# Side chain by side chain: a nanobody against a TfoX domain

Our target was a TfoX N-terminal domain-containing protein from Flavobacteriaceae.

Target sequence: MKVTEGFLAYVLDQLAQWEGVYTQKMFGGVGLFYEGLMFGLVYNDSVALKVDLSNQSKYIAAGEAPITVFKTNTPLPSYYTVPGSVFENASDFVSWAKESYQIQVQKL

Starting nanobody, numbered sequentially along the chain: EVQLVESGGGLVQPGGSLTLSCAASGFTVEKYITAWYRQAPGKKRELVAGITFAGEVDYMDSVKGRFTISRDNAKNSVYLQMNSLRAEDTAVYYCATFDLDESPVILLFPLLWGQGTLVTVSS

Predicted structure:
């Protein structure tokens, strides 16, 4: 399984207003980074963002769940797939992504 | 101190073998994804092989059947057995760990890198 170049390009286009986002290829997927912290990931043509108790309820209400990765379909409990309505609206997607970044900042 | 230390690089003839080691300290390597990357002079760093916390492995196409990644949890180490080496395998090899879901230990950064070990395949 892999991330198609077209899907990754679309994800980055949706994040374009947030200057400084970069990627790192990881085993089977792509990490989404800002200032050294991973706030999301792309795997098997799905995009997921970092979640904790501060932002989890809106993902669950939208019917989203932890992204699954690898051949074993291993869930990553703190990375939830992004609702299509959010992903397709660049301003909303960036807003949710920045929340995920702040979760990682608070761990410092 | 949290770190990864690669070793086992060296000069080898084509067709030869080397075993690279990646020793982790300051954290339990088995809880994370570990991968080997390599970077040849003038080239981008490329993902070579990876092993998940569940033990699932995968390889880049050009090394499949020649390289084997493994993990020894008792030694807190990950290995890359490289067989049937070719000149195009010449590179600095780096191990990295990924903390996708459990970090206060490694991350300020979701990737922890070692300093690398040089593999030269030459007649």
């Amino acid at each position: 399984m892999k991330v198609t170049e077209g899907f990754l390009a679309y994800v980055l286009d949706q994040l374009a207003q947030w200057e400084g986002v970069y990627t790192q290829k990881m085993f089977g997927g792509v990490g989404l980074f800002y200032e050294g912290l991973m706030f999301g990931l792309v795997y098997n043509d799905s995009v997921a963002l970092k979640v904790d108790l501060s932002n989890q309820s809106k993902y669950i209400a939208a019917g989203e769940a932890p992204i699954t990765v690898f051949k074993t379909n291993t869930p990553l409990p703190s990375y939830y797939t992004v609702p299509g309505s959010v992903f397709e609206n660049a301003s909303d997607f960036v807003s949710w992504a920045k929340e995920s970044y702040q979760i990682q900042v608070q761990k410092l | 101190e949290v770190q990864l230390v690669e070793s086992g690089g060296g000069l080898v003839q084509p067709g030869g073998s080397l075993t690279l080691s990646c020793a982790a300290s300051g954290f339990t390597v088995e809880k994370y994804i570990t991968a080997w990357y390599r970077q040849a002079p003038g080239k981008k760093r490329e993902l070579v092989a990876g092993i998940t916390f569940a033990g699932e492995v995968d390889y880049m196409d050009s090394v499949k059947g020649r390289f084997t990644i493994s993990r020894d949890n008792a030694k807190n180490s990950v290995y890359l057995q490289m067989n049937s080496l070719r000149a195009e395998d010449t590179a600095v090899y780096y191990c990295a760990t990924f903390d996708l879901d459990e970090s206060p230990v490694i991350l300020l950064f979701p990737l922890l890198w070692g300093q690398g070990t040089l593999v030269t395949v030459s007649s």

Every structure and every verdict on binding here came from computed predictions of the interface, and none was checked by experiment.

## 1. Gly50Arg

We began in the binder's CDR2 loop with Gly50Arg, which scored below the starting design, our first reference. Glycine had only grazed target Phe27, and with arginine the nanobody could not be placed reliably. A long, charged side chain may have had too little room there. Glycine stayed.

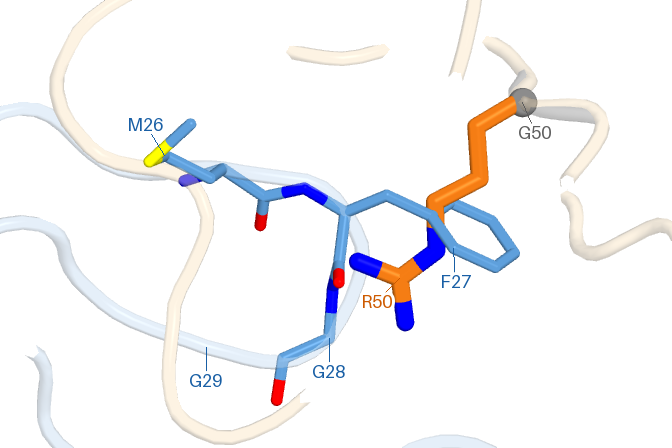
Gly50Arg is laid onto the earlier pose near target Met26, Phe27, Gly28 and Gly29, with the old residue gray, the new one orange and the target blue. Here and below, any dashes link polar atoms that lie close in one sampled model; the text counts only contacts that most of the models share.

## 2. Ile33Tyr + Phe109Ser

Ile33Tyr + Phe109Ser, in CDR1 and CDR3 respectively, scored above the reference and took its place. Isoleucine had rested against target Phe70. Tyrosine kept that contact, reached target Met26 and made a hydrogen bond to the backbone of Phe27. Binder position 109 merely traded a glancing contact with target Gly36 for one with Tyr22.

The pose shifted too: binder Tyr37 settled against target Gln24, while binder Thr52 and Glu56 left target Phe27 and Phe70, respectively. Tyrosine's ring and hydroxyl offered a tempting explanation, but the replacements came together and were carried forward together.

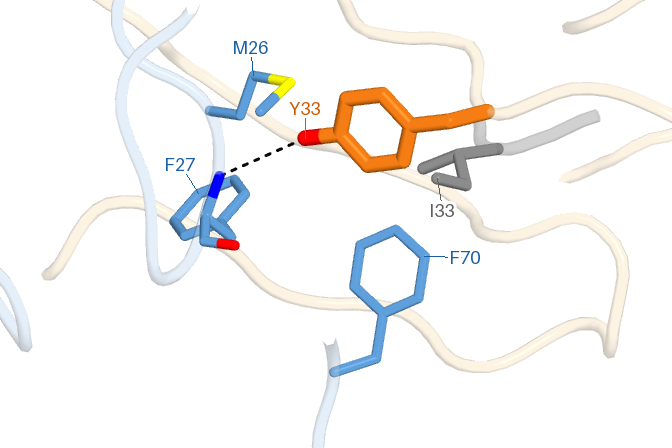
Ile33Tyr is shown with target Met26, Phe27 and Phe70.

## 3. Glu56Asp

Back in CDR2, Glu56Asp scored below the reference. Glutamate had lain against target Lys71, whereas the aspartate variant had no trustworthy pose. Both carry a negative charge, but aspartate is one carbon shorter, so reach may have mattered. We kept glutamate.

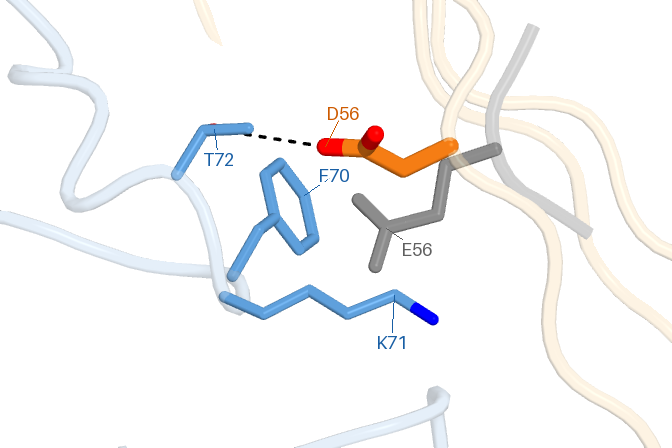
Glu56Asp appears beside target Phe70, Lys71 and Thr72.

## 4. Tyr33Leu

With Tyr33Leu in CDR1, the score fell below that of the reference. Leucine met target Phe27 and Phe70, but gave up the Met26 contact and the hydrogen bond to the Phe27 backbone. This time the position changed alone, and the result suggested that a greasy side chain could do only part of tyrosine's job.

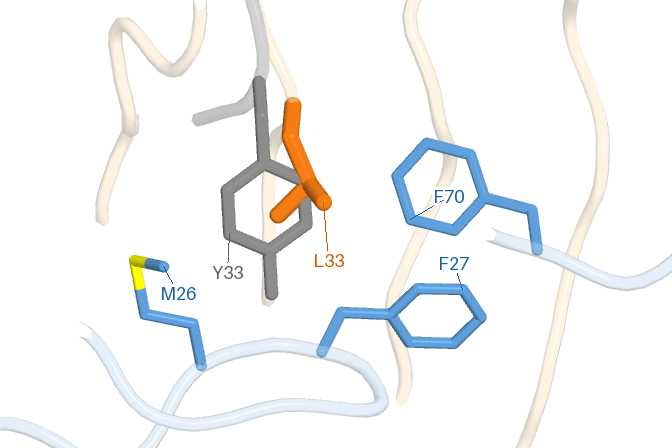
Tyr33Leu is drawn against target Met26, Phe27 and Phe70.

## 5. Pro110Gly

Pro110Gly, in CDR3, scored above the reference and was carried forward. Proline had by then no consistent contact with the target, and glycine only brushed target Gly36, Leu37 and Met38. Next door, however, binder Leu111 gained packing against target Phe33, although binder Asp101 lost backbone hydrogen bonds to target Lys50 and Ser78.

Why might removing a side chain have helped? Proline restricts the backbone and glycine frees it, so the loop may have settled more comfortably.

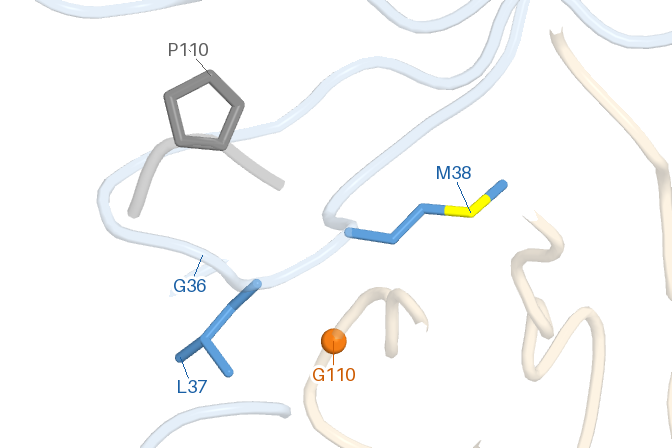
Pro110Gly is shown near target Gly36, Leu37 and Met38, with the old binder laid onto the new pose.

## 6. Asp101Ile + Leu111Glu

The CDR3 pair Asp101Ile + Leu111Glu scored about level with the reference and was not kept. Aspartate had touched target Pro77 and hydrogen-bonded to Ser78, while isoleucine just skimmed Leu76. At binder position 111, leucine had leaned on target Gln24 and Phe33. Glutamate held on to Phe33 and formed hydrogen bonds with Tyr22 and Gln24.

Elsewhere, binder Leu47 gained target Lys25, but binder Tyr37 and Leu100 lost target Gln24 and Phe70, respectively. Gains may have offset losses, or neither replacement may have mattered much.

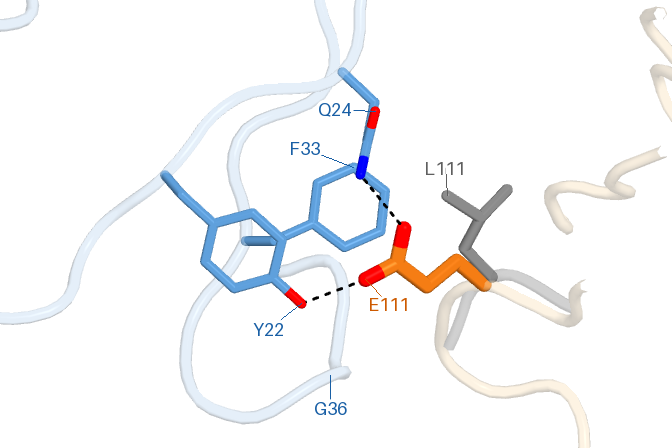
Leu111Glu appears with target Tyr22, Gln24, Phe33 and Gly36.

## 7. Leu100Pro + Ser109Asn

Leu100Pro + Ser109Asn, also in CDR3, scored below the reference. Leucine had reached across a hydrophobic patch of target Met26, Met38, Phe70 and Leu76, and proline retained only Leu76. Binder Phe98 also came away from target Gln24 and Phe33.

Asparagine, meanwhile, kept serine's contact with target Leu37, added Gln104 and Lys107, and made hydrogen bonds to Gln104 and, backbone to backbone, to Met38. Those additions apparently could not make up for the lost packing or a stiffer loop, though this pair alone could not assign the blame.

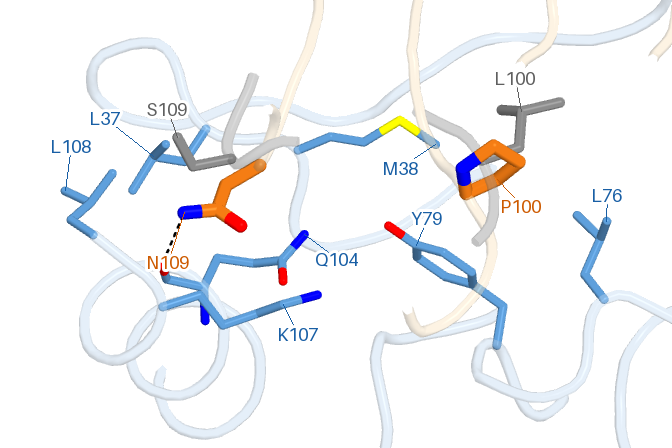
Leu100Pro + Ser109Asn is shown among target Leu37, Met38, Leu76, Gln104 and Lys107.

## 8. Leu100Tyr

Leu100Tyr gave a score below the reference. Like proline, tyrosine kept only target Leu76 from leucine's patch, and binder Phe98 again lost target Gln24. A larger side chain had thus made less contact. Leucine's branched, nonpolar shape probably fitted where neither ring did, and it stayed.

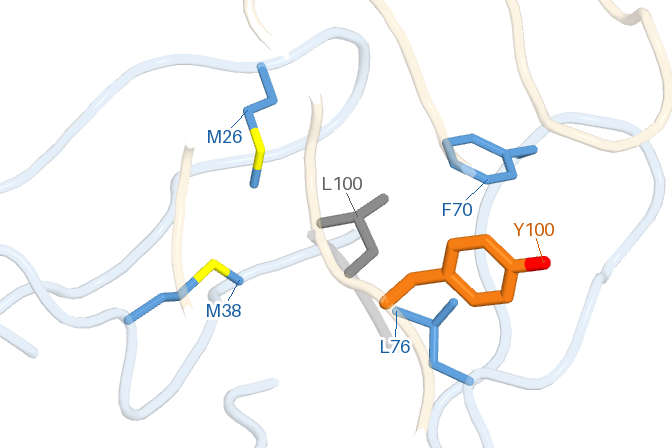
Leu100Tyr is drawn with target Met26, Met38, Phe70 and Leu76.

## 9. Gly50Ile

In CDR2, Gly50Ile scored far below the reference. Where glycine had sat lightly beside target Phe27, isoleucine left no dependable pose to inspect. Arginine had done likewise with very different chemistry, which pointed toward bulk as their shared problem.

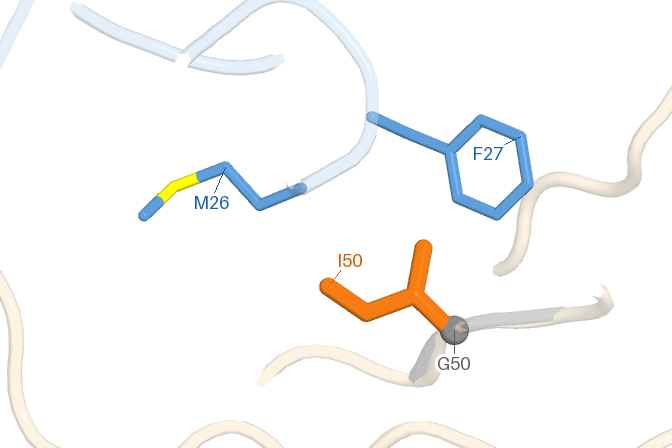
Gly50Ile is laid onto the earlier pose beside target Met26 and Phe27.

## 10. Ser109Asn

On its own, Ser109Asn scored about even with the reference, so serine remained. This CDR3 residue exchanged packing on target Leu37 for Gly36 and made a main-chain hydrogen bond with Met38. Binder Glu102 also gained a salt bridge to target Lys50. The new polar contacts brought no clear benefit, and the neutral result made Leu100Pro the likelier culprit in variant 7.

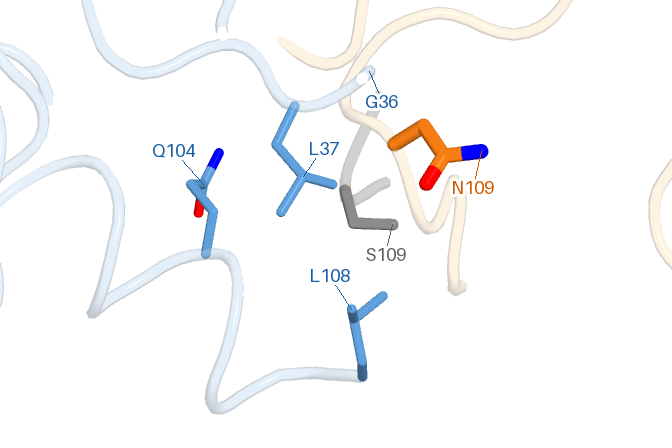
Ser109Asn appears near target Gly36, Leu37, Gln104 and Leu108.

## 11. Thr52Phe

The CDR2 replacement Thr52Phe scored below the reference. Threonine had rested on target Phe70, and phenylalanine reached both Phe70 and Thr74. But its neighbor, binder Phe53, lost its own contact with target Thr74. The new ring may simply have crowded the one already there.

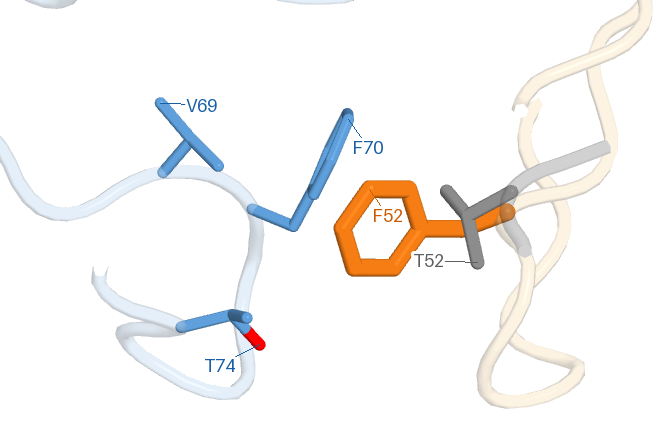
Thr52Phe is shown with target Val69, Phe70 and Thr74.

## 12. Glu56Arg

Reversing a CDR2 charge with Glu56Arg put the score below the reference. In that reference, glutamate lay against target Phe70 and Lys71, with hydrogen bonds to the Lys71 backbone and to Thr72. Arginine kept only Phe70. Binder Phe53 also lost target Thr74, and binder Phe98 lost target Gln24.

Taken with the aspartate result, this suggested that the site beside the target's lysine favored both glutamate's negative charge and its length.

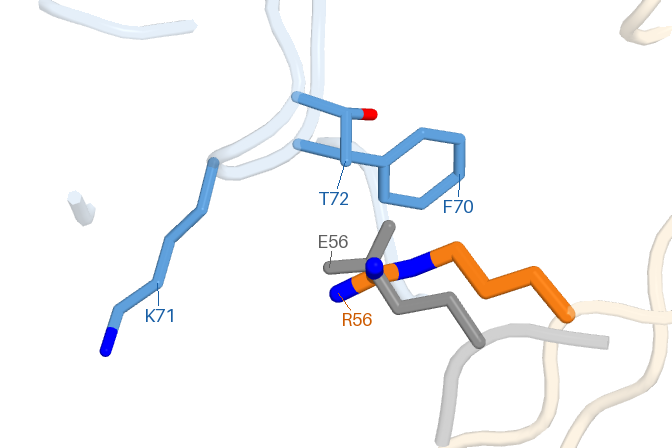
Glu56Arg is drawn beside target Phe70, Lys71 and Thr72.

## 13. Phe98Val

Phe98Val, in CDR3, scored roughly the same as the reference and was not adopted. Phenylalanine had covered target Gln24, Met26 and Phe33, whereas valine scarcely reached Met26 and Met38. Binder Phe53 picked up target Leu76, but the contacts did not really explain why losing the ring cost so little.

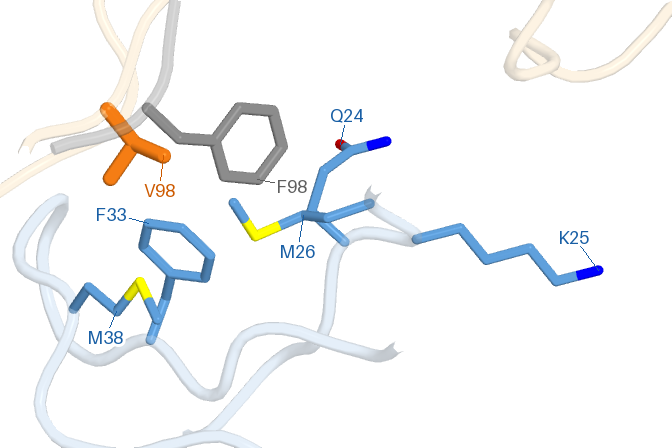
Phe98Val appears with target Gln24, Lys25, Met26, Phe33 and Met38.

## 14. Gly50Ser

Gly50Ser scored on a par with the reference, and glycine stayed in CDR2. Serine turned a faint touch on target Phe27 into real packing without an evident gain. Set beside arginine and isoleucine, it suggested a space that tolerated only a small residue.

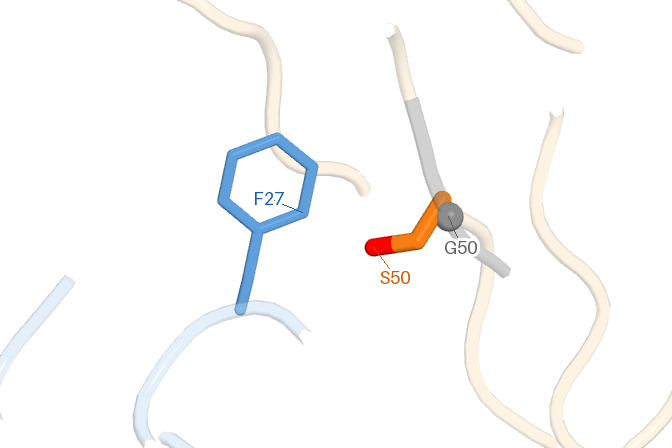
Gly50Ser is shown next to target Phe27.

## 15. Phe98Trp

With Phe98Trp in CDR3, the variant scored far above the reference and replaced it. Tryptophan preserved phenylalanine's contacts with target Gln24, Met26 and Phe33, and added Lys25, Gly31 and Met38.

All of these lay in the target's strands. The broad indole ring plausibly covered that surface more completely, including the space left open by target Gly31, which has no side chain.

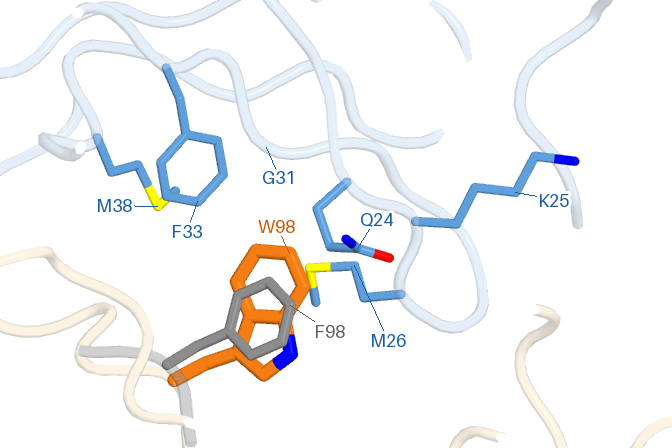
Phe98Trp is drawn against target Gln24, Lys25, Met26, Gly31, Phe33 and Met38.

## 16. Trp98Leu

Trp98Leu scored far below the new reference. Of tryptophan's partners, leucine held only target Met26 and Met38. Binder Tyr33 lost target Phe70 and binder Glu102 lost target Ser78, although binder Ser109 gained a hydrogen bond to the backbone of target Gln104.

Valine, leucine and phenylalanine were all hydrophobic, yet none matched tryptophan. The advantage seemed to require a ring system wide enough to span the patch.

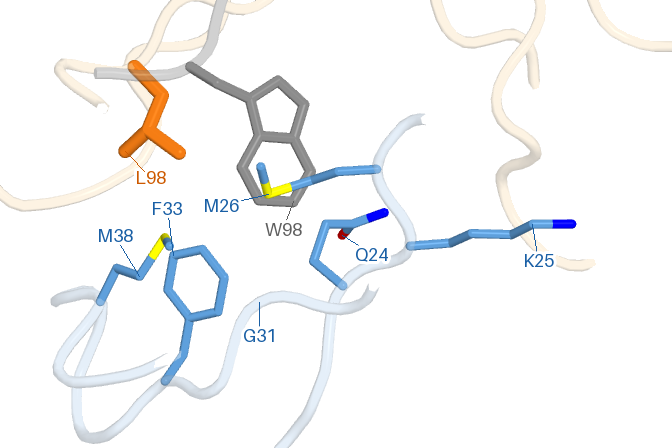
Trp98Leu is shown with target Gln24, Lys25, Met26, Gly31, Phe33 and Met38.

## 17. Asp58Tyr + Asp101Val

Asp58Tyr + Asp101Val, in CDR2 and CDR3 respectively, scored about level with the reference, which stood. Tyrosine kept aspartate's contact with target Phe27, added Phe70 and Lys71, and hydrogen-bonded to the Lys71 backbone. Binder Glu56 gained a hydrogen bond to the backbone of target Thr72.

At binder position 101, aspartate had by then only grazed target Lys50, Pro77 and Ser78, and valine only grazed Leu76. The contacts left it unclear why the richer interface did no better.

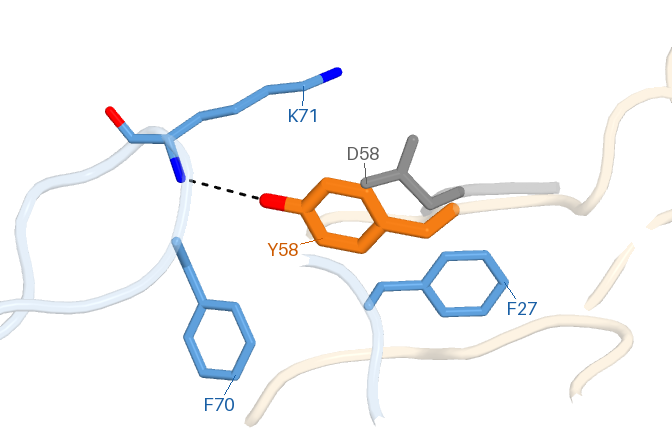
Asp58Tyr appears beside target Phe27, Phe70 and Lys71.

## What the predictions favored

The best design was variant 15, carrying Ile33Tyr + Phe98Trp + Phe109Ser + Pro110Gly. It scored far above the start, with a confidently predicted interface.

Final sequence: EVQLVESGGGLVQPGGSLTLSCAASGFTVEKYYTAWYRQAPGKKRELVAGITFAGEVDYMDSVKGRFTISRDNAKNSVYLQMNSLRAEDTAVYYCATWDLDESPVILLSGLLWGQGTLVTVSS

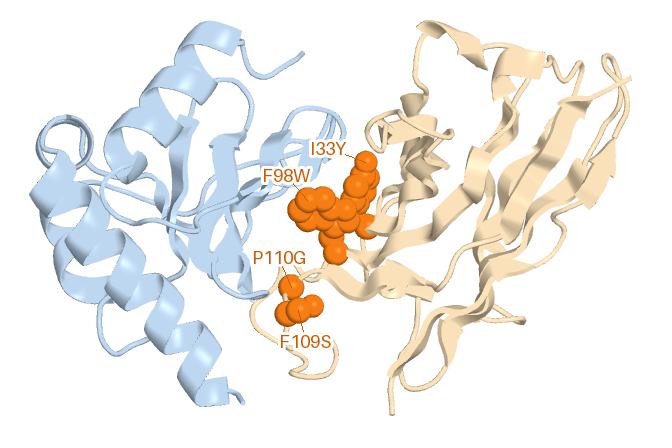
The whole final complex is shown with the target pale blue, the binder pale orange and the side chains that differ from the start as orange spheres.

So what did this target want? Above all, the predictions favored well-fitted cover for the hydrophobic surface around target Met26, Phe33, Met38 and Phe70. On the binder, that meant broad tryptophan at 98, branched leucine at 100, and tyrosine at 33 with its hydrogen bond to the target backbone. They also favored glutamate at 56 near target Lys71, modest threonine at 52, glycine or serine at 50, and flexible glycine over proline at 110.

Binder Phe53, Asp58 and Leu111 supplied further packing, as did framework residues Tyr37, Leu47 and Trp113. Binder positions 58, 101, 109 and 111 appeared more forgiving, though most of that evidence came from paired replacements.

The predictions disfavored bulk at binder positions 50 and 52, proline or tyrosine at 100, a shorter or positive side chain at 56, and leucine in place of the rings at 33 and 98. Extra hydrogen bonds around the edges did not reliably improve predicted binding; the largest gain came from a side chain that spread across the target's strands.